User: The target is a bacterial protein containing a methylated-DNA-[protein]-cysteine S-methyltransferase DNA-binding domain: MNFYAQVYKITKKIPPGKVSTYGQIASLISSPRAAIMVGWALHLTKPQDKVPWQRVINSKGMISTTCLDHPKEQQAFLLRQEKVKVNEIDGNYFIDLTKYLWWPRA

The starting nanobody is: QVQLVESGGGLVQAGGSLRLSCVVSGSVSDDFAIGWYRQAPGKQRELVAAILDERRILYVDSVKGRFTISKDNAKKTVYLQMNSLKPEDTADYFCNLVDPDSVEILVWGQGTQVTVSS

Structure prediction before any mutation:
């Protein structure tokens, strides 16, 4: 299973209403220094892939990446639909990781 | 304080080549990541290629085998070698700087236009 497929498989395990970080996903696939590659892999998702890319944010609790297919405003909207509180501070979106971080069993 | 400057765009005939440069100026850690994106007229901005180091490189399928991304840490420059150019590659090309640990986009460049004529 290639790196992208491993990222998508793990991302699909994140429950609605919870979030993960790029670094957490990288660690779960035994590639702990690959956080940036996780971000790039999720940037490539299409709607038909059914990957909940909106549930992955950075280690600061921030929605930090954006492109037209994955706009930061859309990520915030999708998370709010899942009952995740998303705060906006100076044009940036933040989630309280102490409340919403996913704790996977394995 | 950190800035990105793209260069190397221009007009080229189909089948030709261009080499884009993304120069990072200002204070940046040794371990910086650069993504190249493009935006064609009337289209959405899309990722093209990205690099952290020689072992961690990404290409989208539409450019794989034609484009090569490389990084010169001494010059703080990332290159995008674009070969076998097609009219569909016509776009404004942007680089961005990403903190590889936090995966935070720190800055975007201003862009360089690539036009491929048939």
């Amino acid at each position: 299973m290639n790196f992208y497929a491993q990222v998508y498989k793990i991302t699909k395990k994140i429950p609605p209403g919870k979030v993960s970080t790029y670094g957490q996903i990288a660690s779960l696939i035994s590639s702990p220094r690959a956080a940036i590659m996780v971000g790039w892999a999720l940037h490539l998702t299409k709607p038909q892939d059914k990957v909940p890319w909106q549930r992955v944010i950075n280690s600061k609790g921030m929605i930090s990446t954006t492109c037209l297919d994955h706009p930061k405003e859309q990520q915030a909207f999708l998370l709010r639909q899942e009952k995740v509180k998303v705060n906006e501070i100076d044009g940036n979106y933040f989630i309280d990781l102490t409340k919403y971080l996913w704790w996977p069993r394995a | 304080q950190v800035q990105l400057v793209e260069s190397g765009g221009g007009l080229v005939q189909a089948g030709g080549s261009l080499r884009l440069s993304c120069v990072v100026s200002g204070s940046v850690s040794d371990d910086f990541a650069i993504g190249w994106y493009r935006q064609a007229p009337g289209k959405q901005r899309e990722l093209v290629a990205a690099i952290l180091d020689e072992r961690r490189i990404l290409y989208v399928d539409s450019v794989k085998g034609r484009f090569t991304i490389s990084k010169d840490n001494a010059k703080k420059t990332v290159y995008l070698q674009m070969n076998s150019l097609k009219p569909e590659d016509t776009a404004d090309y942007f680089c961005n700087l990403v903190d590889p640990d936090s995966v935070e986009i720190l800055v975007w460049g201003q862009g360089t236009q690539v036009t491929v004529s048939s």

How does it sit?

Model: All structures and binding effects here are computed, not measured. Numbering runs sequentially along each chain, without an antibody scheme.

The nanobody's CDR2 lies against target Tyr4, Met37, Trp40 and Leu44, with Arg56 hydrogen-bonding to the backbone of target Arg33. In CDR3, Val103 nestles against target Tyr22, Ala35 and Ile36, while Glu104 forms a salt bridge with target Lys60. Framework residues reach target His43, Leu44 and Leu68.

User: What does the nanobody mutation Ile57→Thr do?

Model: It ranks about the same, so the starting design remains the running best. This CDR2 residue only grazes the target either way, which may explain the indifference.

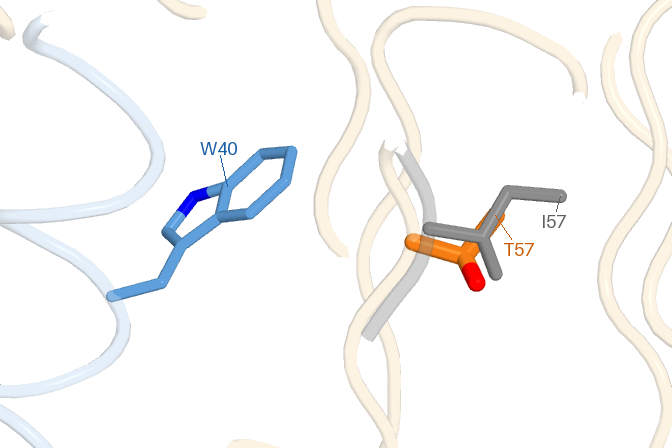
Ile57→Thr near target Trp40, with the old side chain gray, the new one orange and target residues blue. The close-ups each come from a single predicted structure, whose polar contacts are dashed; a bond that most other predictions lack is treated as absent in the text.

User: And Leu58→Ala/Ser102→Gln/Val103→Ile?

Model: Predicted binding is stronger, making this the running best. Gln102 keeps serine's backbone hydrogen bond to target Asn58 and adds hydrogen bonds to target Asn58, Ser59 and Ser64. Ile103 additionally reaches target Thr66, while Ala58 gives up target Tyr4 and Leu44, retaining Trp40. Glutamine's polar reach plausibly suits that loop, but no mutation is isolated.

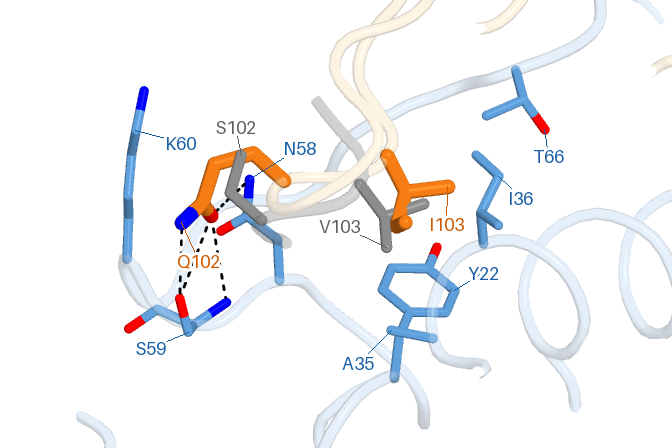
Val103→Ile and Ser102→Gln with target Tyr22, Ile36, Asn58, Ser59, Lys60 and Thr66.

User: What about Ala58→Phe?

Model: The calculation favors it, and it is carried forward. Where alanine meets only target Trp40, phenylalanine also covers Tyr4, His43 and Leu44, so a large ring seems to suit this aromatic, hydrophobic patch. Some neighboring contacts fade, but Pro100 in CDR3 gains packing and a backbone hydrogen bond with target Ile36.

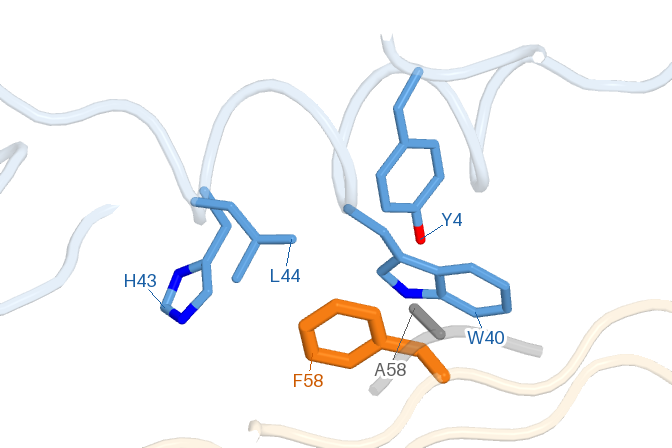
Ala58→Phe among target Tyr4, Trp40, His43 and Leu44.

User: How does Leu52→Tyr fare?

Model: Its rank is essentially unchanged, and the running best stands. Tyrosine rests on target Ile36, which leucine only brushes, but Pro100 stops packing there. The two changes may cancel.

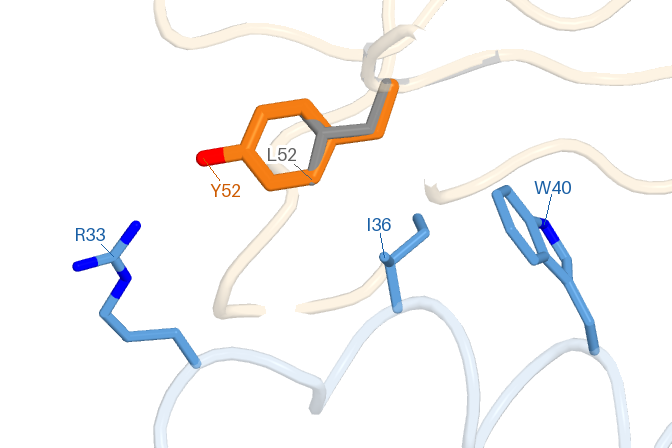
Leu52→Tyr beside target Arg33, Ile36 and Trp40.

User: Ile51→Thr/Arg56→Lys/Pro100→Ile?

Model: This candidate ranks far worse. Lys56 still lies on target Met37 and Trp40 but lacks arginine's hydrogen bond to the target backbone. Ile100 loses proline's hold on target Ile36, and position 51 stays peripheral. Either loss could matter.

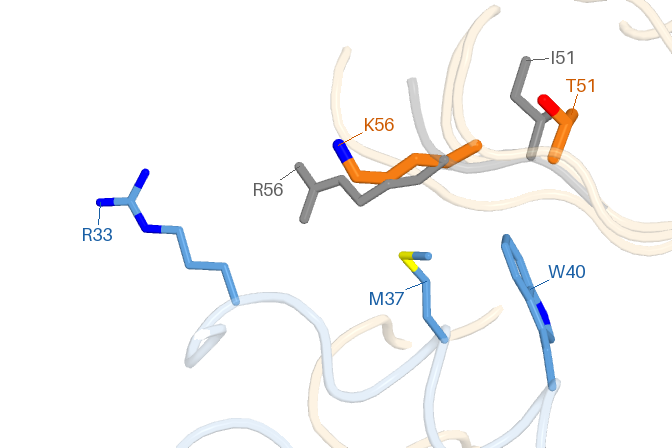
Arg56→Lys and Ile51→Thr near target Arg33, Met37 and Trp40.

User: What happens with Glu104→Tyr?

Model: The calculation strongly disfavors it. Glutamate pairs with target Lys60 and leans on target Met62, whereas the tyrosine variant has no reliable placement. Losing the negative charge is a likely cause, though added bulk may contribute.

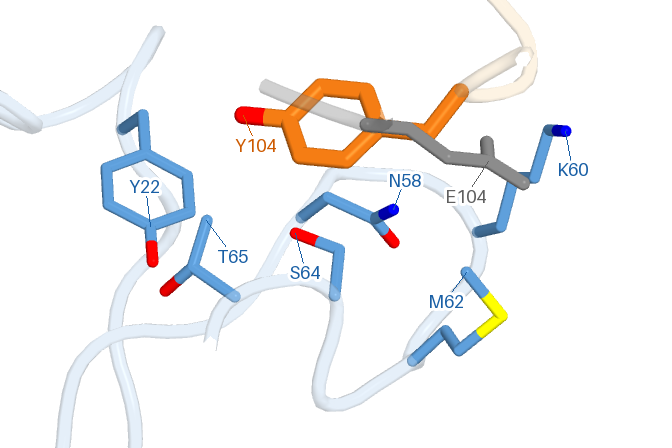
Glu104→Tyr laid onto the earlier design's pose, near target Lys60, Met62 and Ser64.

User: And Phe58→Leu/Pro100→Leu?

Model: Predicted binding is much weaker, and no dependable pose emerges. The mutations remove the ring covering the target's Trp40 patch and the proline against target Ile36. The starting design docks with Leu58, so that leucine alone seems an incomplete explanation.

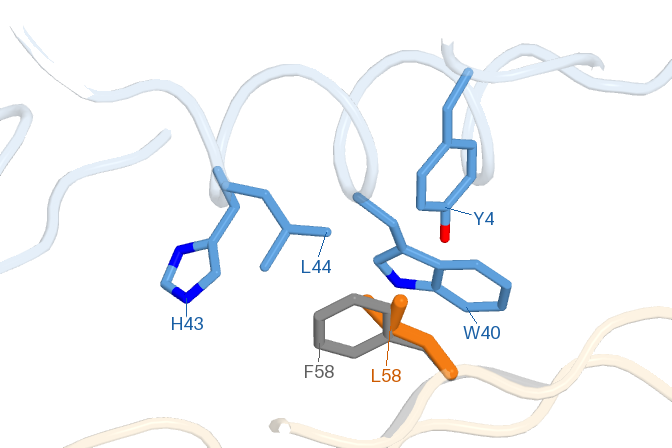
Phe58→Leu laid onto the earlier design's pose, among target Tyr4, Trp40, His43 and Leu44.

User: What about Arg56→Ile/Phe58→Leu/Gln102→Ser?

Model: It ranks far worse. Ile56 keeps only target Met37, Leu58 loses target His43 and Leu44, and Ser102 no longer bonds to target Ser59. The pose shifts, also breaking Glu104's salt bridge and Pro100's contacts, so the cause cannot be narrowed to one mutation.

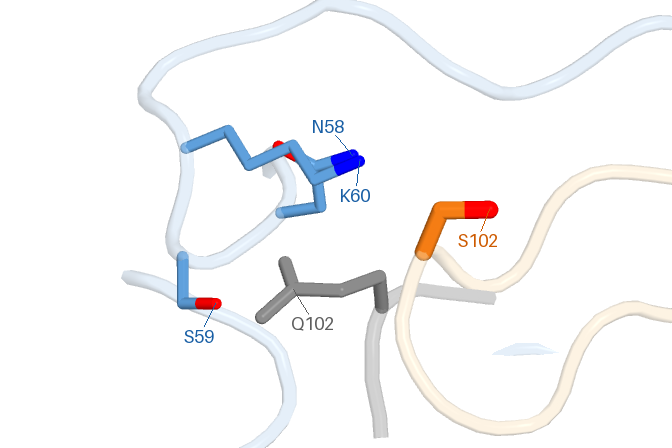
Gln102→Ser beside target Asn58, Ser59 and Lys60.

User: How about Ala33→Pro, in CDR1?

Model: Predicted binding is weaker. Proline sits more closely on target Ile36 than alanine does, but Pro100 loses its packing and backbone hydrogen bond there. The new contact appears to displace a more useful one.

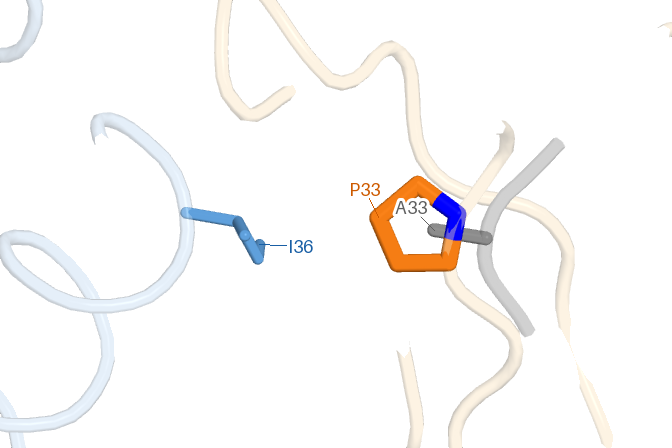
Ala33→Pro next to target Ile36.

User: Phe58→Met?

Model: The calculation has no clear preference, so Phe58 stays. Methionine keeps target Trp40 and Leu44 while missing Tyr4 and His43. A long, flexible hydrophobic chain can apparently substitute for the ring.

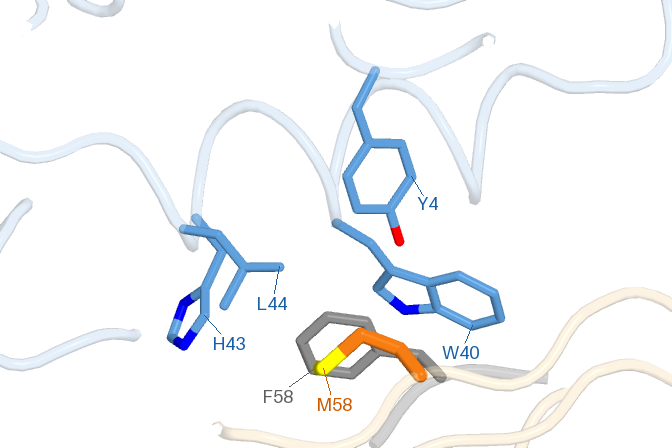
Phe58→Met among target Tyr4, Trp40, His43 and Leu44.

User: What does Leu52→Tyr/Ile103→Val do?

Model: It ranks better and becomes the running best. Tyr52 and Val98 now press on target Ile36, and this time Pro100 keeps its place. Val103 releases target Ile36 and Thr65 but holds Tyr22 and Ala35. Since Tyr52 alone is neutral, the gain probably comes from valine or the pairing, perhaps through less crowding around target Ile36.

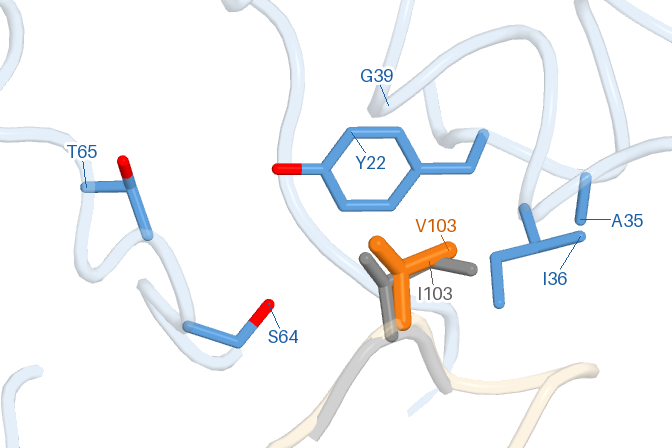
Ile103→Val with target Tyr22, Ala35, Ile36, Ser64 and Thr65.

User: And Pro100→Val/Val103→Tyr/Glu104→Tyr?

Model: This combination is heavily disfavored by the calculation. Val100 preserves proline's contacts. Tyr103 leaves target Ala35 and extends to Ile36, Gly39 and Trp40, while Tyr52 loses its packing. Tyr104 cannot form the salt bridge with target Lys60, echoing the earlier single mutation, though crowding at 103 may also hurt.

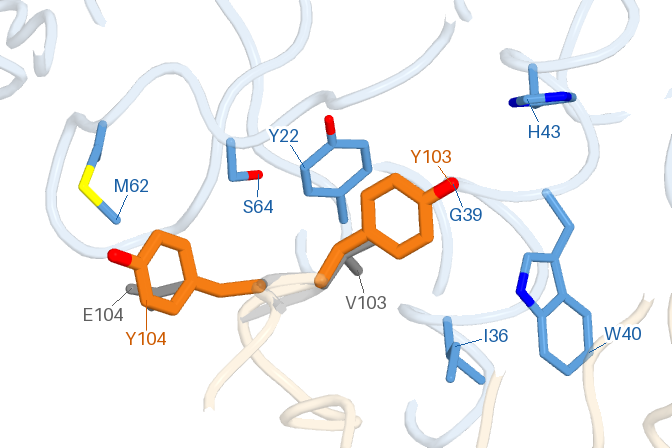
Val103→Tyr and Glu104→Tyr near target Tyr22, Ile36, Trp40, Met62 and Ser64.

User: Ile51→Phe/Arg56→Tyr/Val103→Asp?

Model: Predicted binding is far weaker, with no trustworthy pose to inspect. Aspartate would put a charge into valine's largely nonpolar niche by target Tyr22 and Ala35, and Arg56 is gone too. Both are plausible causes, as is extra bulk at 51.

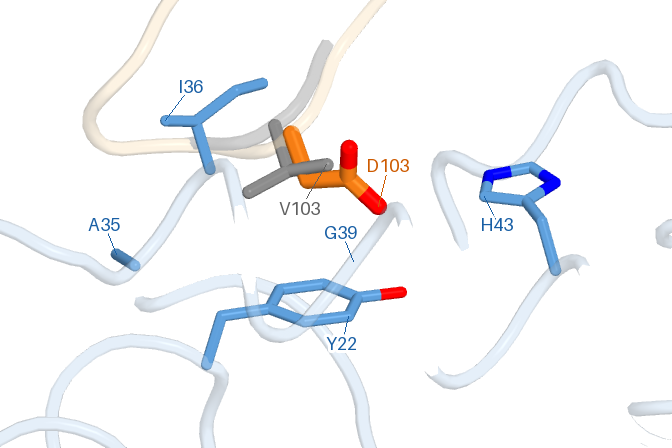
Val103→Asp near target Tyr22, Ala35 and Ile36.

User: How does Tyr52→Arg/Gln102→Ser fare?

Model: It ranks much worse. Arg52 trades packing on target Ile36 for a hydrogen bond to the backbone of target Arg33, bringing like charges close. Ser102 retains only a backbone bond to target Ser59, and Glu104's salt bridge disappears. Repulsion and a loosened CDR3 may both contribute.

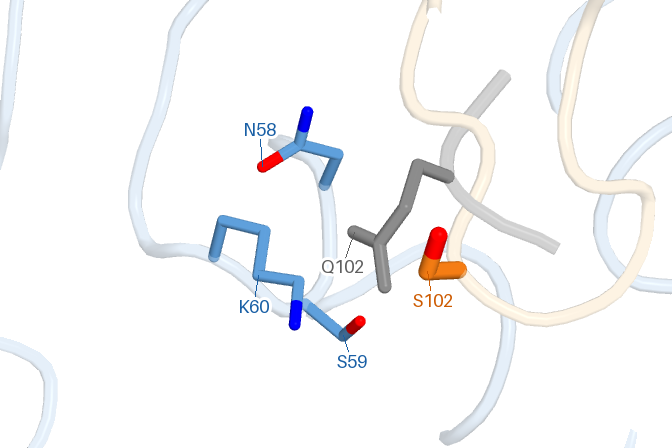
Gln102→Ser beside target Asn58, Ser59 and Lys60.

User: What about Ile51→Val/Val103→Arg?

Model: The calculation strongly disfavors it and finds no convincing placement. The mutation at 51 is conservative and peripheral, so suspicion falls on the long, charged arginine replacing valine against target Tyr22 and Ala35, although it is not tested alone.

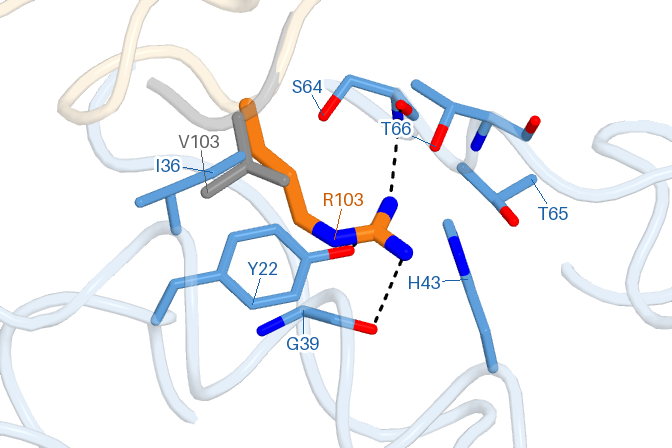
Val103→Arg near target Tyr22, Ile36, His43 and Ser64.

User: Asp31→Glu/Arg56→Val/Val103→Gln?

Model: This candidate ranks far worse. Glu31 loses aspartate's faint contact with target Arg33, and Val56 keeps its packing but not the hydrogen bond. Gln103 swaps target Ala35 for Ile36, from which Tyr52 and Val98 withdraw. The cost may be shared.

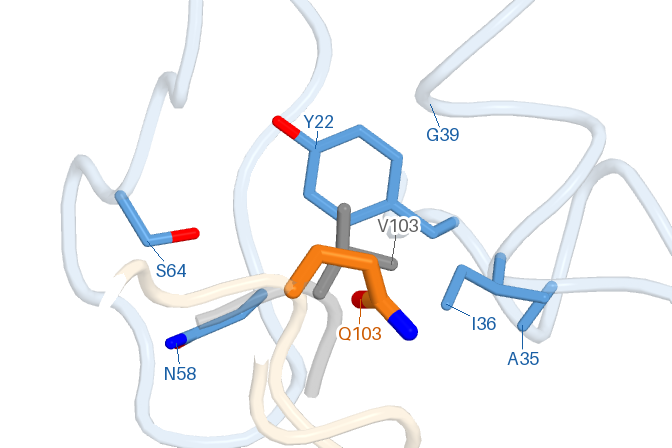
Val103→Gln with target Tyr22, Ala35, Ile36 and Ser64.

User: And Asp31→Gly/Arg56→His?

Model: Predicted binding is weaker. Gly31 makes no lasting contact, and His56 lies on target Met37 and Trp40 without bonding to the backbone of target Arg33. Framework Tyr37 also loses a hydrogen bond to target Thr66. Arginine's reach seems useful, though the glycine could play a part.

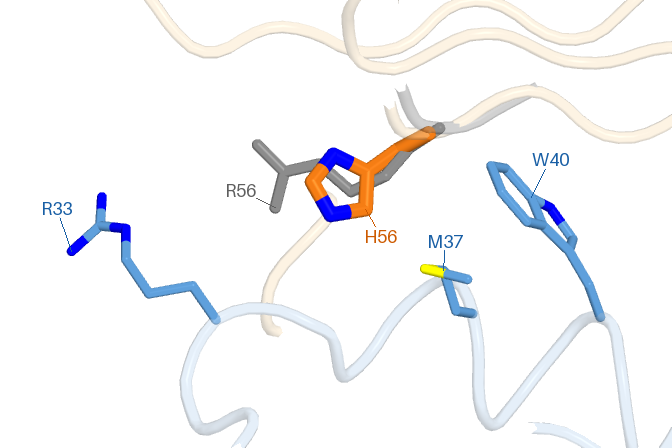
Arg56→His near target Arg33, Met37 and Trp40.

User: Which design is best overall?

Model: The one carrying Leu52→Tyr/Leu58→Phe/Ser102→Gln relative to the start. It ranks far better than the starting design, with a confidently predicted interface.

Its sequence is: QVQLVESGGGLVQAGGSLRLSCVVSGSVSDDFAIGWYRQAPGKQRELVAAIYDERRIFYVDSVKGRFTISKDNAKKTVYLQMNSLKPEDTADYFCNLVDPDQVEILVWGQGTQVTVSS

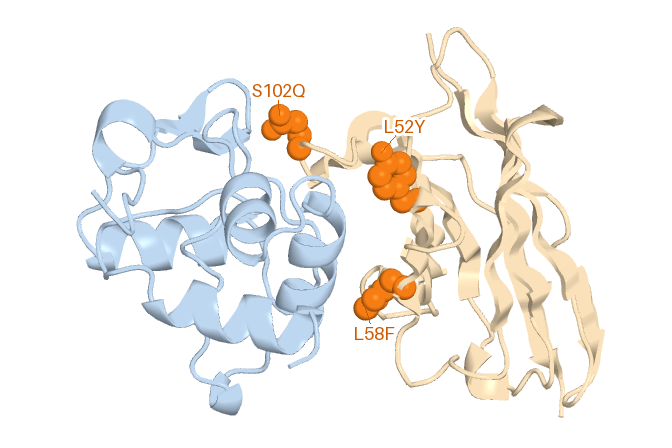
The final complex, target pale blue and nanobody pale orange, with side chains differing from the start as orange spheres.

User: What does this target want from a binder?

Model: The predictions favor hydrophobic coverage of its helices and polar partners for its loops. Nanobody position 58 suits phenylalanine, or methionine, against target Trp40 and Leu44. Tyr52, Val98 and Pro100 share target Ile36, and position 103 suits a compact nonpolar residue, preferably valine alongside Tyr52, against target Tyr22 and Ala35. On the polar side, the predictions favor Arg56 reaching the backbone of target Arg33, Gln102 engaging target Asn58 and Ser59, and Glu104 pairing with target Lys60.

They disfavor tyrosine at 104 and proline at 33. With less certainty, because these mutations come in combinations, they also argue against replacing Arg56 or Pro100, shortening Gln102, placing arginine at 52 near target Arg33, and putting a charged, polar or aromatic side chain at 103.